Designing a minibinder against a bacterial DUF2442 domain-containing protein

The starting design is a 94-residue minibinder that sits along a strand edge of its target, a bacterial DUF2442 domain-containing protein.

Target sequence: MQWDVVEVKLCGEYALQVRFRDGVEGRVSFLPSFFRGVFASLKDQAQFNQVRLIEGVVTWPGELDLAPDAMHDEIKRNGHWLLA

Starting design: SNELNSPVIIRVRRLFGGRIPRGEEYRAKVRTVEEAKETTRRYAEKFKGVSKENLLVQILGPDASLEDLQEIRRFTRKELGIRRVRFTAFPENQ

Co-folded model of the target and the binder:
């Protein structure tokens, strides 16, 4: 799919650079306030750094992920995505 | 049923070629754990003829308690037989 993520790279303490199959790319950044509930474990940098791609989806341990279709739309519209 | 401390969105989707096809989703905002379970069951049943391994349940609730979200996942996996359950973040202005 055009919104499959084909590359994810760590690019800061709580930030990712992502590139999609269709060539769209952008930065995904996380404010500390985002790390609550099921995402609280990712405040630990060692856990955050375990990000990987599974079937075109940016994923962390614990079955936590970013919706690739919605992320693609957000990055295409705004050039980046800030999570809070 | 247990009141959620914050609303949760349940999205039930069919995988198509390993991806989610347009127009193949049902979603609702739910306010109790029992409502989440019933909604998930009802939406999964709308995919007639689709094997459960080709369904995806996304649980979107950044402010809901971990215990409540884990119970919704447990129910979905153990009682509905849907293995693909994810805790998903997406932009708030979708």

All structures and binding effects described here are predictions, not measurements.

The binder's fourth strand pairs with the target through backbone hydrogen bonds from F87 and A89 to target E63, D65 and A67. Beside it, the second helix rests L66 and L69 on target V38. Around this core, binder arginines form salt bridges with target D4, E63, D65 and D69.

1. The first round combines I20W and F87L. Loop residue I20 grazes target W3, while F87 lies against target V38 and L64. Applied to the starting design, the pair strongly disfavors predicted binding and is dropped. W20 reaches target V57, A67 and P68, and L87 keeps the old contacts. The tryptophan may crowd the loop, or leucine may fill its site less well.

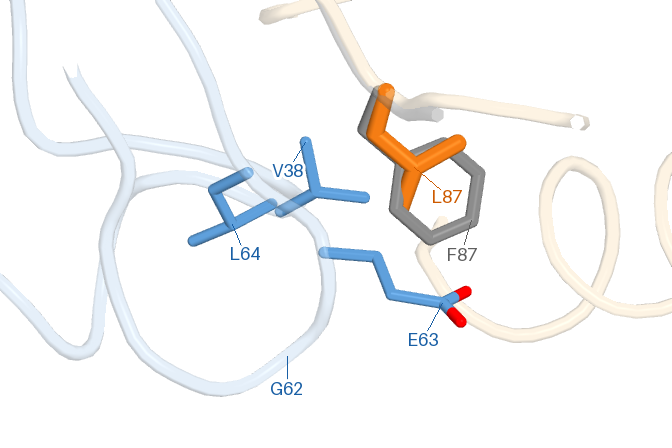
F87L beside target V38, E63 and L64, with the old side chain gray, the new one orange and target residues blue. Only one of the repeated predictions is pictured each time, with dashes for its possible hydrogen bonds; the text goes by what most predictions agree on, which may be fewer bonds.

2. R13E and F87D replace an arginine bridging to target D69 and the ring on target V38 and L64. The computed verdict is reduced binding, so the starting design stays. E13 has no steady partner, D87 keeps its neighbors, and binder L69 leaves target V38. Both carboxylates probably suit this acidic, partly hydrophobic surface poorly.

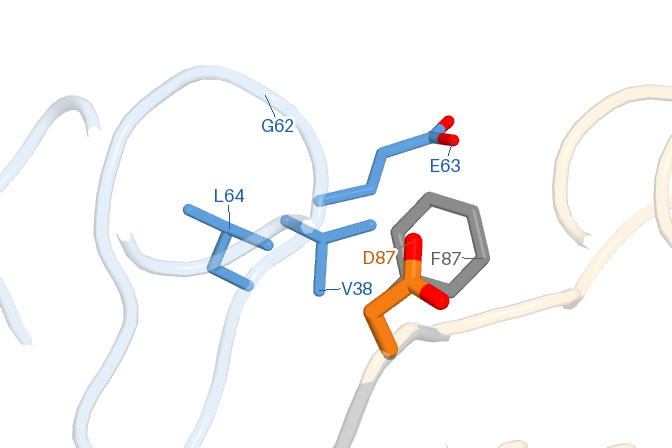
F87D with target V38, E63 and L64.

3. L66V and T76A alter the second helix, where L66 touches target V38 and T76 makes no lasting target contact. Predicted affinity improves, and this becomes the best design so far. V66 meets both target G37 and V38, while A76 stays out of contact. The shorter valine may fit this target loop more closely, though either replacement could be responsible.

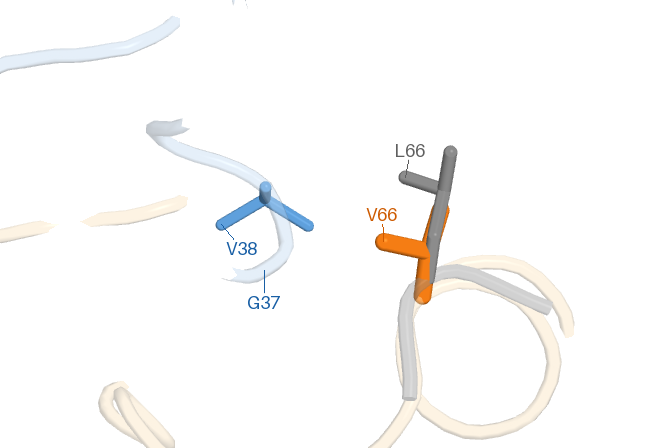
L66V with target G37 and V38.

4. G18N changes a loop glycine that brushes target E55, and F87Y adds a hydroxyl to the ring on target V38 and L64. With both applied, binding is expected to be roughly maintained, and neither is kept. N18 remains peripheral. Y87 adds packing on target E63, but binder R77 loses its bridge there and R22 leaves target W3, so gains and losses may cancel.

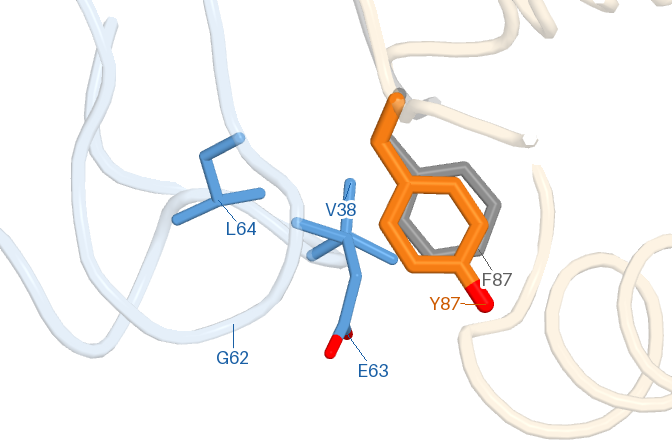
F87Y with target V38, E63 and L64.

5. R73M removes a salt bridge to target E63, and T88R replaces a threonine that hydrogen-bonds to target D65 and touches target A67. In this variant, modelled recognition is about the same, and the pair is set aside. M73 lies against target E63 and R88 bridges to target D65. Binder R86 gains a bridge to target E63, perhaps offsetting those that R11 and R13 lose to target D69.

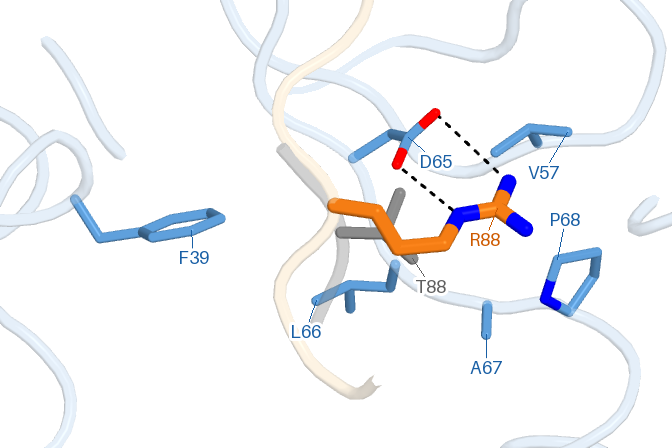
T88R with target D65, L66 and A67.

6. F87H and A89Y change the residues on target V38 and L64 and on target F34 and F39, respectively. Applied to the best design so far, they are predicted to be about binding-neutral and are not adopted. H87 preserves its contacts, and Y89 extends to target W81, L83 and the backbone of target A84. Losses elsewhere, including the bridge from R77 to target E63, may balance that added reach.

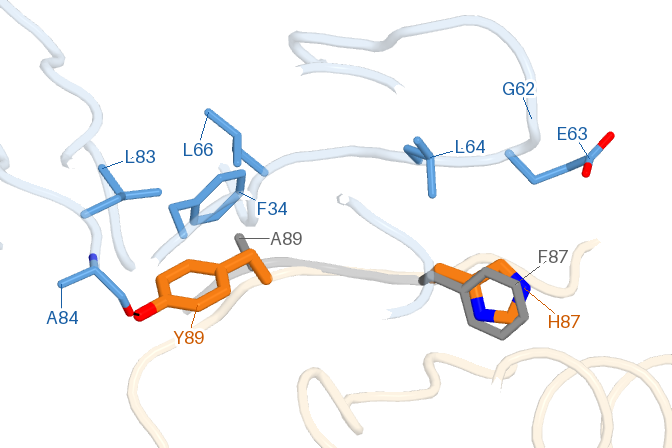
A89Y and F87H with target F34, L64, L83 and A84.

7. R19V and R86H replace two arginines. R19 bridges to target D4 and lies along target M1 and E55, while R86 bridges to target D65. The predicted verdict is greatly reduced binding, and both arginines stay. V19 only grazes target M1, and H86 touches target E63 and hydrogen-bonds to target D65. Losing two salt bridges is the likely cost.

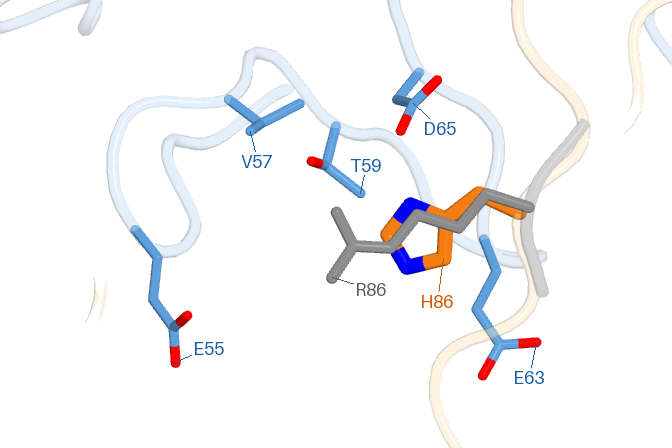
R86H with target E63 and D65.

8. R13T and P21M change an arginine paired with target D69 and a proline in faint contact with target M1 and W3. Computed affinity is about level with the best design so far, which stands. T13 loses the bridge and M21 gains nothing evident, suggesting that this bridge is dispensable.

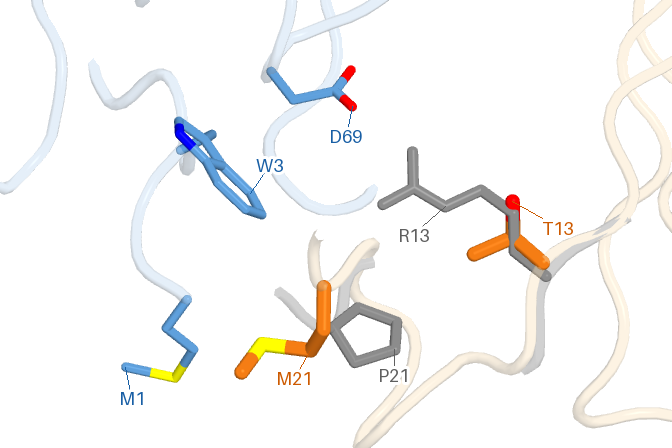
P21M and R13T with target M1, W3 and D69.

9. R19K and R86F revisit the arginines paired with target D4 and D65. With these applied, binding is expected to fall sharply, and they are dropped. The binder shifts, placing K19 on target Q2 and F86 on target V57, D65, A67 and P68. Both bridges vanish, as does that from R11 to target D69, so these charge pairs may help set the orientation.

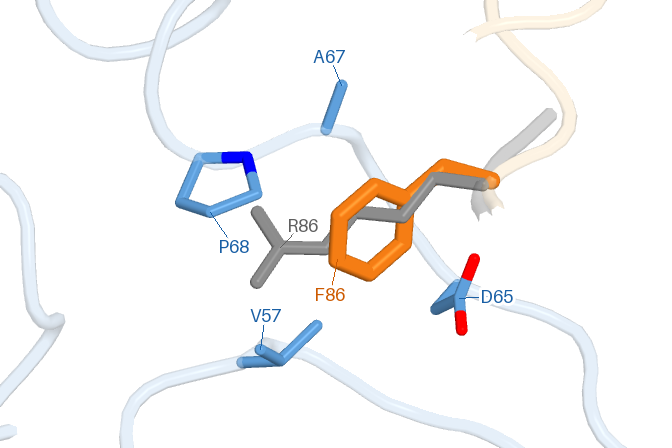
R86F with target V57, D65, A67 and P68, the old binder overlaid on the new pose.

10. V85R and F87H alter the fourth strand, where V85 skims target E63 and F87 covers target V38 and L64. Predicted recognition is far poorer, and the variant is discarded. It cannot be placed reliably, so contacts offer no explanation. Since H87 is tolerated in round 6, suspicion falls on R85.

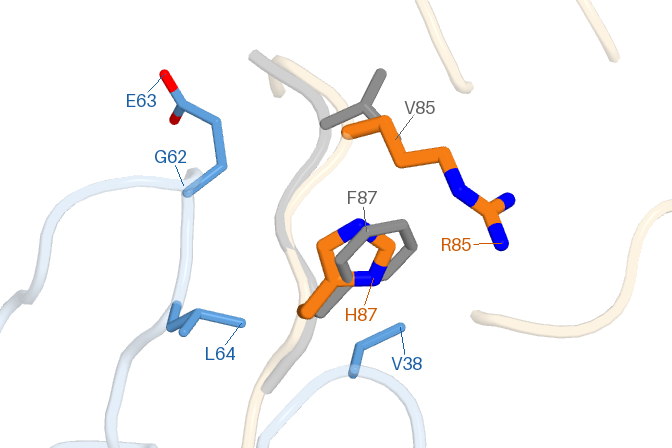
F87H and V85R with target V38, E63 and L64.

11. V66F and T88F enlarge the valine on target G37 and V38 and the threonine on target D65 and A67. The pair strongly disfavors modelled binding and is not kept. F66 touches only target V38, F88 loses the hydrogen bond to target D65, and binder F90 leaves target A67. Since arginine is tolerated at 88, lost polarity there or crowding at 66 is more plausible than length at 88.

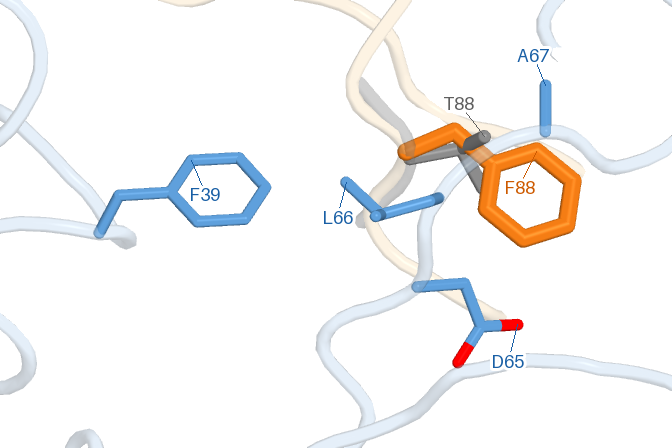
T88F with target F39, D65 and A67.

12. V85Y and E92V replace the valine just reaching target E63 and a loop glutamate with no steady partner. The computed verdict is reduced binding, so neither carries forward. Y85 and R86 now lie against target E63, which loses its bridge to binder R77, while V92 remains out of contact. A larger residue at 85 may disturb this corner.

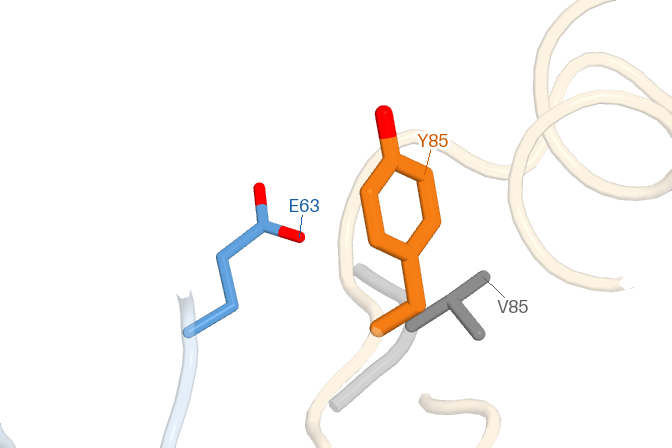
V85Y with target E63.

13. R19K and D63Q change the binder's salt-bridge partners for target D4 and R36. Predicted affinity is diminished, and the best design so far stands. K19 keeps its bridge but loses target E55, and Q63 touches target R36 without pairing charges. Either loss could matter.

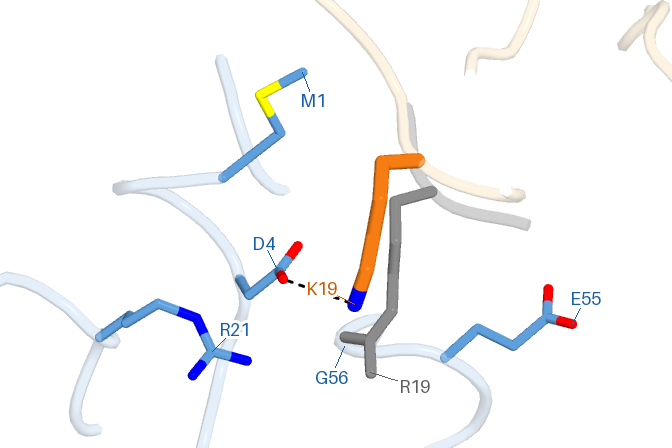
R19K with target M1, D4, R21 and E55.

14. L69R and F87L change two residues resting on target V38, the second also on target L64. With both applied, binding is expected to be greatly reduced, and they are dropped. No dependable placement emerges. A charge at this hydrophobic contact may be costly, but L87 also appears in round 1 and could share the blame.

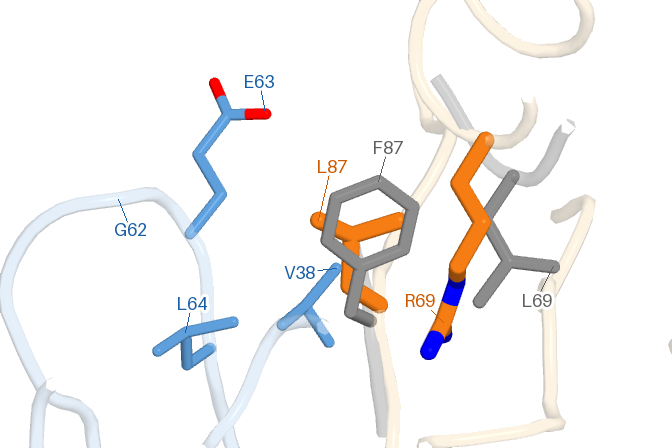
F87L and L69R with target V38 and L64.

15. V85K and F90R put positive charges in place of the valine near target E63 and the ring on target A67. Modelled recognition is far poorer, and neither is retained. The binding geometry is too uncertain to show why, although every variant replacing V85 has lost ground.

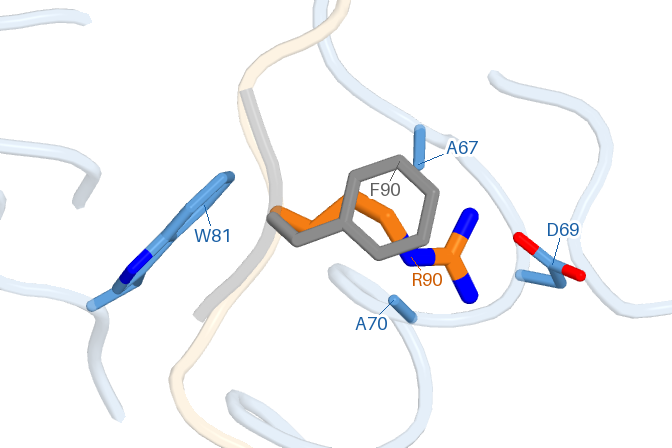
F90R with target A67, D69, A70 and W81.

16. P21A and R22E alter the binder loop where P21 brushes target M1 and W3, and R22 hydrogen-bonds to target Q2 and rests on target W3. The pair favors predicted binding and is kept. A21 settles on target M1, while E22 makes a backbone hydrogen bond to target Q2 and stays on target W3. R19 loses packing on target D4 but retains the salt bridge. Removing proline may let the loop fit better, though the two effects are not separated.

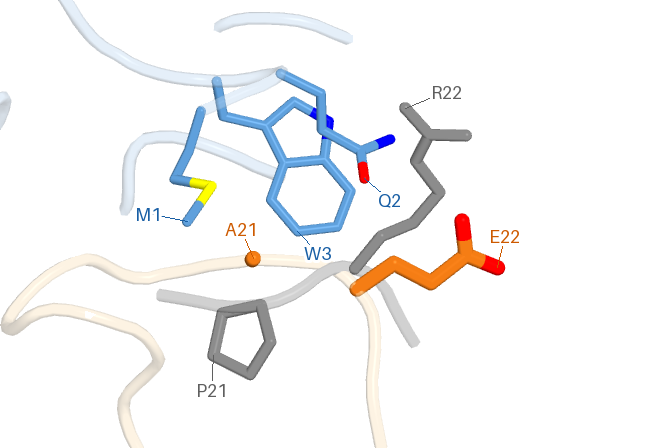
R22E and P21A with target M1, Q2 and W3.

The best design overall carries P21A, R22E, L66V and T76A. It is predicted to bind far better than the start, with a confidently modelled interface.

Final design: SNELNSPVIIRVRRLFGGRIAEGEEYRAKVRTVEEAKETTRRYAEKFKGVSKENLLVQILGPDASVEDLQEIRRFARKELGIRRVRFTAFPENQ

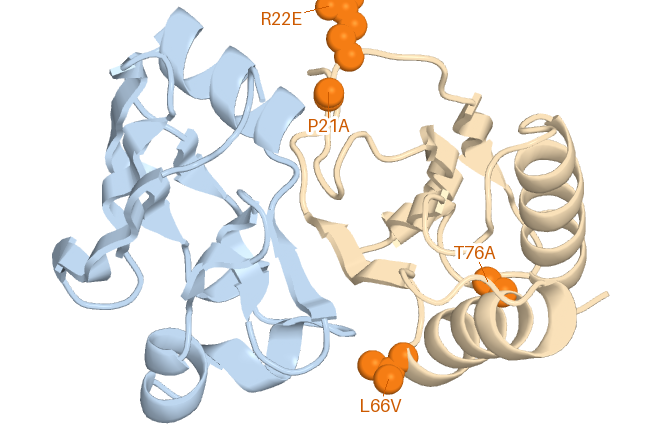
The final complex, with the target pale blue, the binder pale orange and side chains that differ from the start as orange spheres.

The predictions favor a binder whose strand pairs with target E63, D65 and A67 through positions 87 and 89. Position 87 suits an aromatic ring over target V38 and L64, and 88 suits a polar partner for target D65. Alanine suffices at 89, with tyrosine tolerated, while F90 and P91 cover target A67, A70 and W81. Aliphatic V66 and L69 complete the patch on target V38.

Around this core, the predictions favor arginines at 19 and 86 for target D4 and D65, an acid at 63 for target R36, and A21 with E22 along the target's N-terminus. The bridge from R13 appears to matter less. They disfavor variants with large or charged residues at 85, arginine at 69 or 90, leucine or aspartate at 87, tryptophan at 20, or phenylalanines at 66 and 88. Because replacements always come in pairs, each single-position preference remains an inference.